# Point mutations in a minibinder against a Replication-relaxation family protein

The target was a bacterial Replication-relaxation family protein.

Target sequence: MLSNHAKCSHRDKELFRLLESHGALSTDQIKFLLFPSTCLRIVQRRLKKLTESGRIRRERISIDEPYYYYATKKPGQLEHVLGVSWIYTWVRLSLNDSISLHNFDREVTYKTLRPDAFIGVKGTWSNLFTFFFAEFDIIESGHDFGEKVKRYCEYFSSGAYLNQWWVPLAKRFPIIRVVTTGNVKKLGERIARANTHNLEFQVFSLKQVKEECINGTGSSRSLRA

Starting binder sequence: MSEEEKKKEIVKLYEELNKVLDKIDRNGAEGFEENYKKMVELLEKIAELLDEESQKYIRENYDFGNFESIEDLMVDLFDIVSDIEDEEAAK

Co-folded model of the target and the binder:
Amino acid sequence: MLSNHAKCSHRDKELFRLLESHGALSTDQIKFLLFPSTCLRIVQRRLKKLTESGRIRRERISIDEPYYYYATKKPGQLEHVLGVSWIYTWVRLSLNDSISLHNFDREVTYKTLRPDAFIGVKGTWSNLFTFFFAEFDIIESGHDFGEKVKRYCEYFSSGAYLNQWWVPLAKRFPIIRVVTTGNVKKLGERIARANTHNLEFQVFSLKQVKEECINGTGSSRSLRA
Amino acid sequence: MSEEEKKKEIVKLYEELNKVLDKIDRNGAEGFEENYKKMVELLEKIAELLDEESQKYIRENYDFGNFESIEDLMVDLFDIVSDIEDEEAAK
Repeated sequence: MLSNHAKCSHRDKELFRLLESHGALSTDQIKFLLFPSTCLRIVQRRLKKLTESGRIRRERISIDEPYYYYATKKPGQLEHVLGVSWIYTWVRLSLNDSISLHNFDREVTYKTLRPDAFIGVKGTWSNLFTFFFAEFDIIESGHDFGEKVKRYCEYFSSGAYLNQWWVPLAKRFPIIRVVTTGNVKKLGERIARANTHNLEFQVFSLKQVKEECINGTGSSRSLRA
Repeated sequence: MSEEEKKKEIVKLYEELNKVLDKIDRNGAEGFEENYKKMVELLEKIAELLDEESQKYIRENYDFGNFESIEDLMVDLFDIVSDIEDEEAAK
């Protein structure tokens, strides 16, 4: 039923929740997550109406860049915030009737290890879980990703993870999924040199992630147990 | 037509409506009048499947001779379509 009272739909409420949880989403991410069958022009028009009503805010880095949206507080580390939100979008688009998303926990702390996200997916029929740590790597940050690999290896080898709630559900130590703005091959080689405990790292470029979301297939390899 | 049949038809028509708008975005001025006419036809079919309150609301608040107004109606119809789709997913 159309009326003046239909201004805050279920999907608008979900948008607000996602913006609060993830800090920011681009227009394309919002379309993929909430309005997949809706023409981009209509999605943009809806987001403009929500912005004008004061329910959300938007900005763009430059006139040639798409808008990003946020709830009330502009995120401080925008590139990292959007990168991790693209990992979330990618995960959501990879789901199907056989797997569901159990959790996507941002910025969790496990002793000295602080993954950008901790992700659990569940087989609908099997009730088996696959868990991932997720890292968004910005090449221009100057941070040595090899140090992060060392922290994962120490977390594993020390047994510090064994008391975590997810361990009884896990078939293995979580796969470490890395999305980089840099060179995938070079990062993979850096990881391999530092990976003293043969943990499973999967490395992707942000470009690959976005292309898979645009093509509507998401990487099924990325979520397979 | 049953209520379930109306709901399915509304979703189908809305999908067609979005495809026509995508075509307008791709083609620009080429074929615009034909595509505009098609969008109006689809919106009229959707409106006929809605209740009398919604039909009255559409007549009072939207101008099918104004393309921007048609876009506003598509934004508002999305609420109805999304509710139908969410209802189907919940079974």

All structures, and all calls on whether a mutation strengthened, weakened or preserved binding, were computed rather than measured.

## Mutant 1: E53D

Per the model, E53D moved binding neither up nor down relative to the parent, meaning the best design so far. Glu53, on binder helix 3, had rested against the target's Met1, while the shorter Asp made no lasting contact. That suggested the Met1 contact was worth little from this position. The starting design stayed the parent.

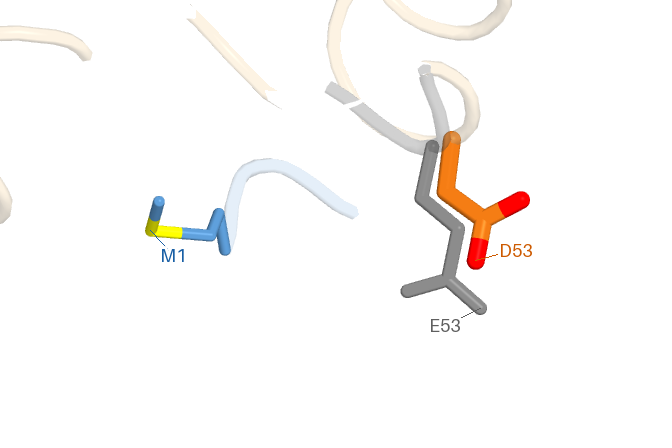
E53D beside target Met1, with the old side chain in gray, the new one in orange and target residues in blue. These views use one predicted model apiece and draw its polar contacts as dashes; the discussion ignores those that don't recur across predictions.

## Mutant 2: M74V

In silico, M74V lowered affinity for the target. Both Met and Val at this helix 4 position touched target Ile42, but the mutant lost the contact between binder Leu21 and target Arg41. Valine is shorter, branches close to the backbone and is less at home in a helix, so it may have supported the surrounding packing less well. Met74 was retained.

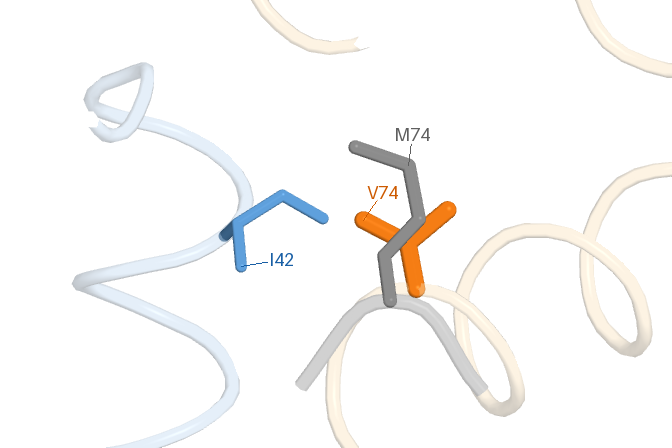
M74V shown with target Ile42.

## Mutant 3: D79P

The prediction for D79P was a binder likely tighter than the parent. Asp79, on binder helix 4, had formed a hydrogen bond to target Ser9 and a salt bridge with target Arg46, but it also sat near the target's negatively charged Asp12. Proline gave up those polar bonds and simply lay against Arg46. Meanwhile, binder Phe78 picked up target Thr38 and Arg46, and binder Asp83 reached target Ser9.

Proline often disrupts a helix, but here relief from charge repulsion, together with a closer fit of its neighbours, plausibly outweighed that cost. D79P became the parent.

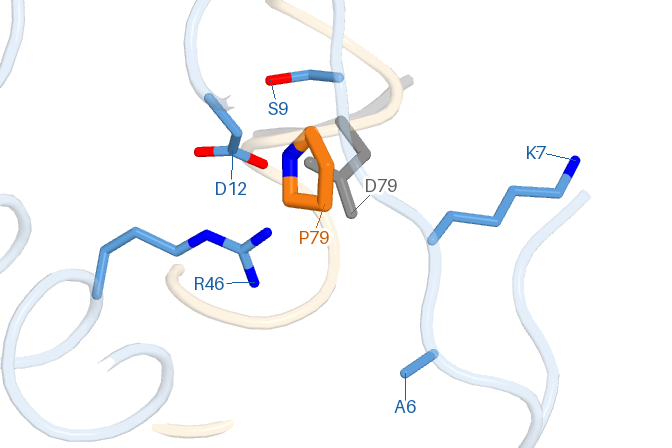
D79P among target Ala6, Lys7, Ser9, Asp12 and Arg46.

## Mutant 4: N18S

After N18S, the binder was predicted to hold the target more loosely than the parent did. Asn18, on binder helix 1, had nestled against target Thr38 and Cys39 and hydrogen-bonded to the Cys39 backbone. Serine only grazed that loop, probably because it was too short to make the same bond. A new contact between binder Phe78 and target Ile42 did not compensate, and Asn18 stayed.

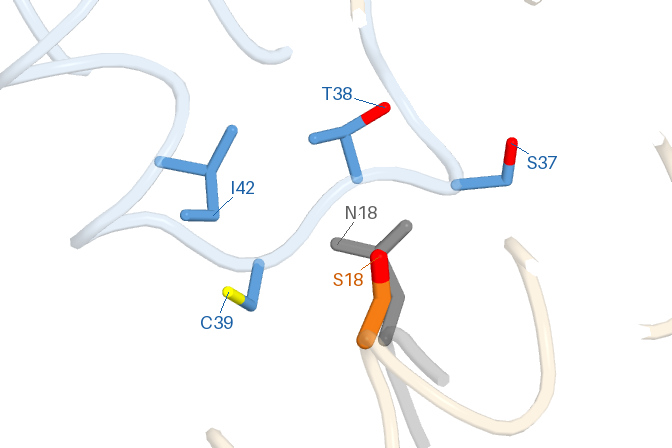
N18S with target Ser37, Thr38, Cys39 and Ile42.

## Mutant 5: R26K

With R26K, the modelled binder appeared to bind just as tightly as the parent. Neither Arg nor Lys at this helix 1 position engaged the target consistently, and the swap preserved the positive charge, so there was presumably little to gain or lose. The parent was unchanged.

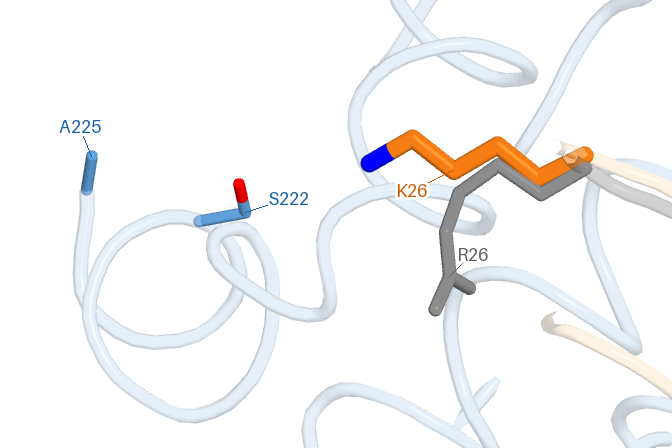
R26K shown with target Ser222 and Ala225.

## Mutant 6: D86T

Computed binding moved downward after D86T. Asp86, on binder helix 4, had made a salt bridge with target Arg11, whereas the neutral Thr leaned on target His10. Elsewhere, binder Asp51 gained a hydrogen bond to the backbone of target Met1, and binder Glu85 gained packing against Arg11. The lost charge pair seemed to matter more than these additions, and Asp86 was kept.

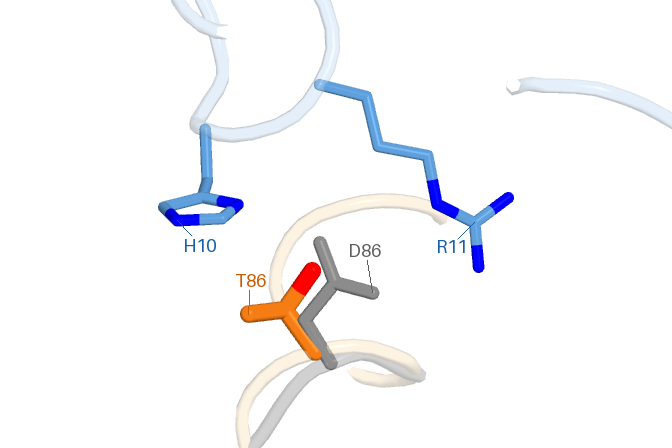
D86T next to target His10 and Arg11.

## Mutant 7: L73V

In silico, L73V did not appreciably alter affinity. Leu73, on binder helix 4, had only brushed target Leu2, and the smaller Val had no persistent contact. Such a marginal interaction probably contributed little in the first place. The mutation was not carried forward.

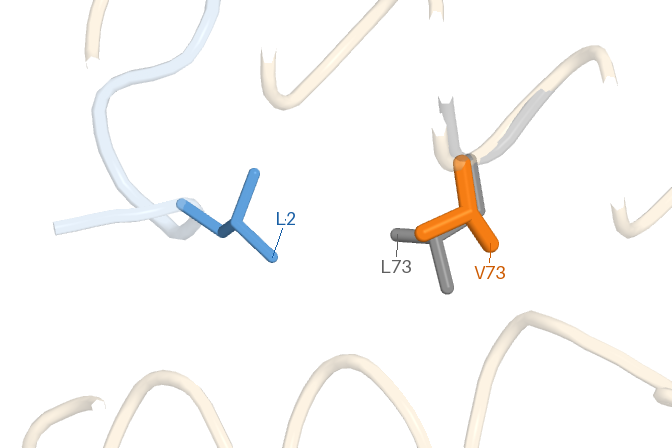
L73V shown with target Leu2.

## Mutant 8: P79E

P79E came out of the prediction as likely far looser than the parent. Where binder Pro79 had touched target Arg46, Glu contacted target His5, Ser9 and Arg46 and restored the salt bridge to the arginine. However, it also put a negative charge back near target Asp12, and binder Asp83 lost both its packing with target Ser9 and its hydrogen bond to the backbone of target His10.

Both acids tried at this position ranked below proline despite pairing with Arg46. Repulsion and poorer seating of Asp83 offered a reasonable explanation. Pro79 stayed.

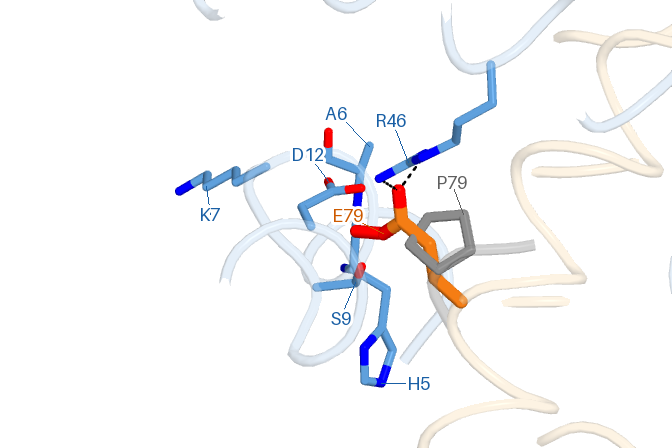
P79E among target His5, Ser9, Asp12, Arg46 and nearby residues.

## Mutant 9: P79W

After P79W, the binder's predicted grip was weaker than the parent's. The large indole spread across target His5, Lys7, Ser9 and Arg46, but the binder's other residues paid for it. Asp83 traded its contacts with target Ser9 and His10 for a hydrogen bond to His5, and binder Ile80 lost target Met1. Since Trp is uncharged, the likely problem was bulk displacing its neighbours. The parent kept Pro79.

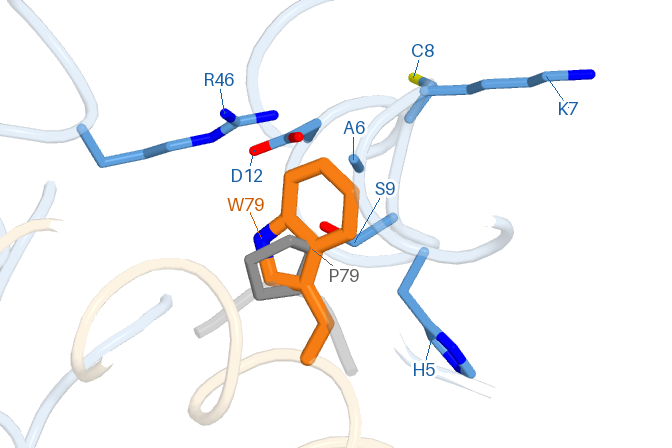
P79W with target His5, Lys7, Ser9, Arg46 and nearby residues.

## Mutant 10: D83E

With D83E, the binder appeared to bind less tightly in the model. Asp83, on binder helix 4, had sat against target Ser9 and hydrogen-bonded to the backbone of target His10. Glu carried the same charge but hardly engaged either residue, and binder Tyr57 also lost its contact with target Ser3. Backbone hydrogen bonds need precise geometry, so the extra methylene probably put the carboxylate out of position. The mutation was dropped.

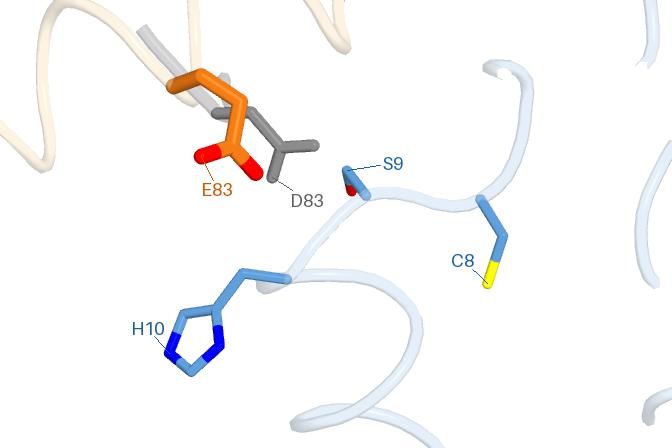
D83E beside target Cys8, Ser9 and His10.

## Mutant 11: D83S

Per the model, D83S shifted binding downward from the parent. Serine kept neither of the aspartate's interactions with target Ser9 and His10, and binder Phe78 came away from target Arg46. With a longer acid and a smaller neutral residue both falling short, the site seemed to favor the particular reach of aspartate. Asp83 remained.

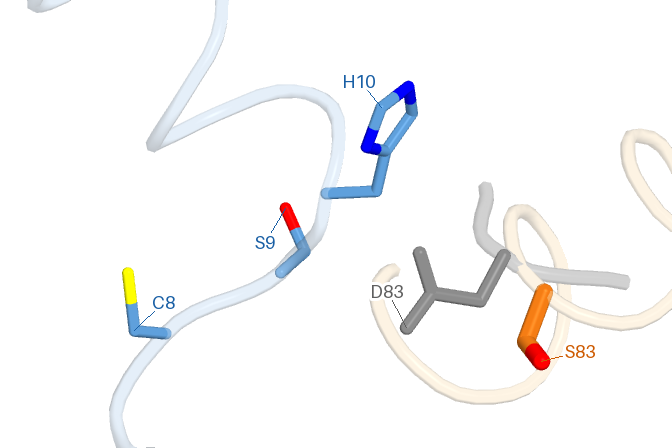
D83S beside target Cys8, Ser9 and His10.

## Mutant 12: E71L

In silico, E71L raised affinity for the target. Glu71, on binder helix 4, had formed salt bridges with target Arg41 and Arg45 while also resting against Arg41. Leucine lost both charge pairs but packed against both arginines.

Arginine has a stretch of hydrocarbon beneath its charged tip, and exposed salt bridges often yield little because water competes for both partners. Nonpolar packing may therefore have been the better use of this position, perhaps helped by leucine's preference for helices. E71L joined D79P in the new parent.

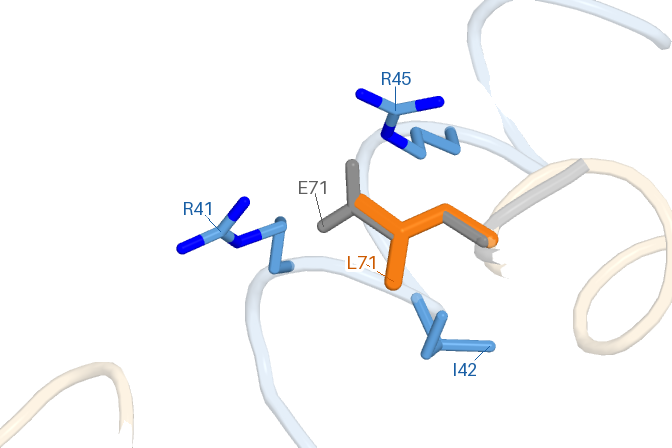
E71L with target Arg41, Ile42 and Arg45.

## Mutant 13: D22E

The computed verdict on D22E was a binder likely on par with the parent. Asp and Glu at this helix 1 position both touched target Cys39, suggesting that either length fitted. Binder Ser82 lost its contact with target Arg11 at no evident cost. The parent retained Asp22.

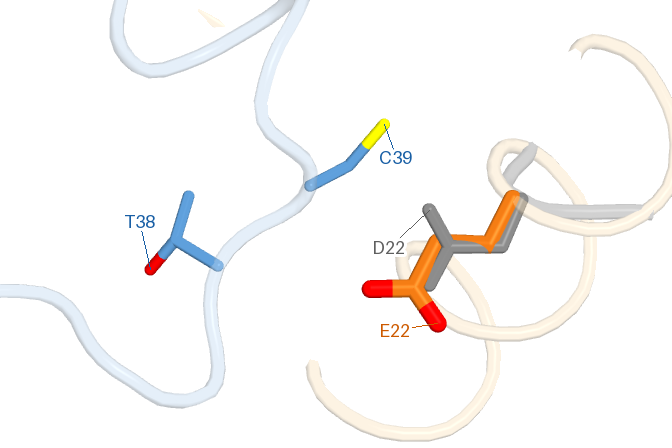
D22E next to target Thr38 and Cys39.

## Mutant 14: E68D

After E68D, the binder was expected to hold on about as tightly as the parent. The salt bridge from this helix 4 position to target Arg45 survived the shortening. Unlike the backbone partner of binder Asp83, a flexible arginine side chain could presumably adjust to either acid. Glu68 stayed in place.

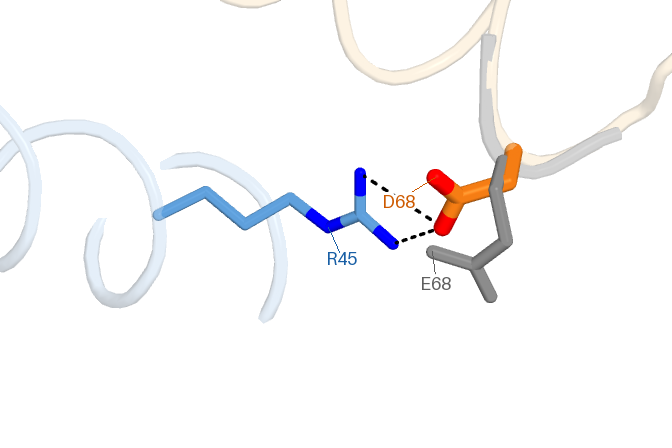
E68D shown with target Arg45.

## Mutant 15: P79T

With P79T, predicted binding appeared weaker than in the parent. Threonine touched target Ser9 but gave up the proline's contact with target Arg46. It was neither acidic nor especially large, so avoiding charge and bulk did not seem to be the whole story at this position. The proline ring's fit against Arg46, or its restraint on the backbone, probably mattered too. Pro79 was kept.

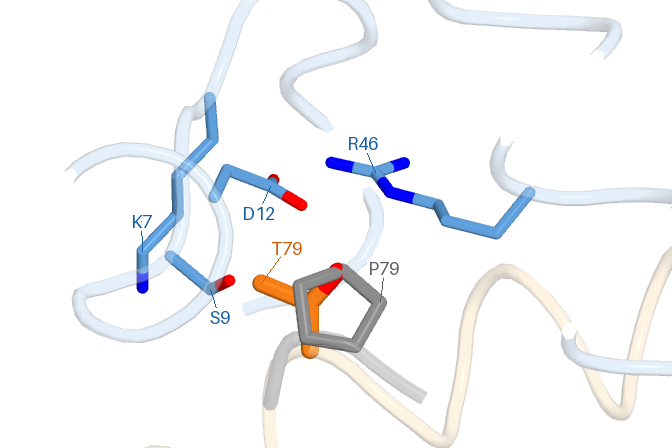
P79T among target Lys7, Ser9, Asp12 and Arg46.

## Mutant 16: F78L

Modelled binding moved upward from the parent after F78L. On binder helix 4, Leu met the same target residues that Phe had: Phe35, Thr38 and Arg46. The contacts therefore did not explain the gain, though a smaller, nonplanar side chain may have fitted the space more comfortably. F78L was carried forward.

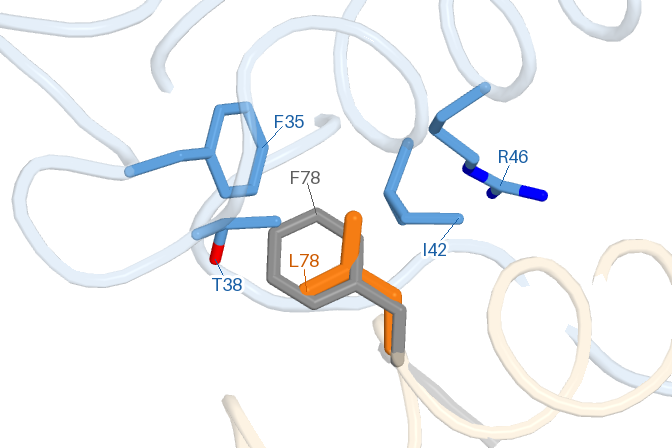
F78L with target Phe35, Thr38, Ile42 and Arg46.

## The final design: D79P+E71L+F78L

The best design overall carried D79P+E71L+F78L, all on helix 4. It ranked far above the start in predicted binding, and its interface was modelled with confidence.

Final binder sequence: MSEEEKKKEIVKLYEELNKVLDKIDRNGAEGFEENYKKMVELLEKIAELLDEESQKYIRENYDFGNFESILDLMVDLLPIVSDIEDEEAAK

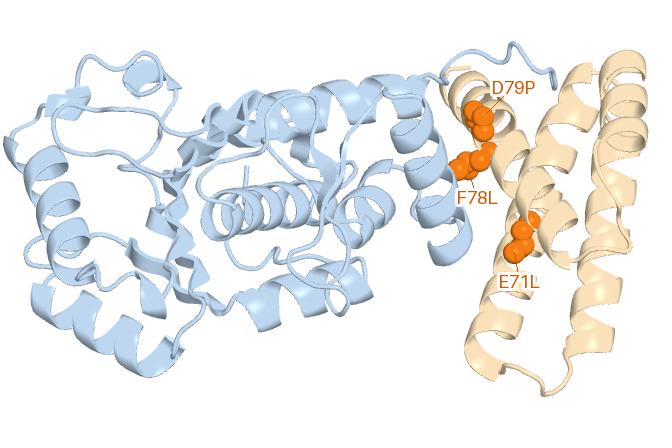
The whole final complex, with the target in pale blue, the binder in pale orange and the side chains that differ from the start as orange spheres.

## What this target wanted from a binder

The predictions favored a nonpolar centre on binder helix 4, even against an arginine-rich target helix. Binder Leu71, Met74, Val75, Leu78 and Pro79 together covered target Phe35, Thr38, Arg41, Ile42, Arg45 and Arg46. Leucine was preferred over Glu at 71 and Phe at 78, Met over Val at 74, and proline over every alternative tried at 79. Binder Tyr57, Ile58, Leu77 and Ile80 also gathered around target Leu2, although no mutant tested those positions.

Around that centre, the predictions favored polar side chains of specific length and charge: binder Asn18 for the backbone of target Cys39, Asp83 for the backbone of target His10, and Asp86 for target Arg11. Binder positions 22, 26, 53, 68 and 73 tolerated the conservative swaps tried.

The predictions argued against an acid or a bulky aromatic at binder position 79 near target Asp12, against shortening Asn18 or Met74, against resizing Asp83, and against neutralizing Asp86. Extra contacts were no guarantee of better predicted binding, especially when they came at the expense of a neighbour's backbone hydrogen bond.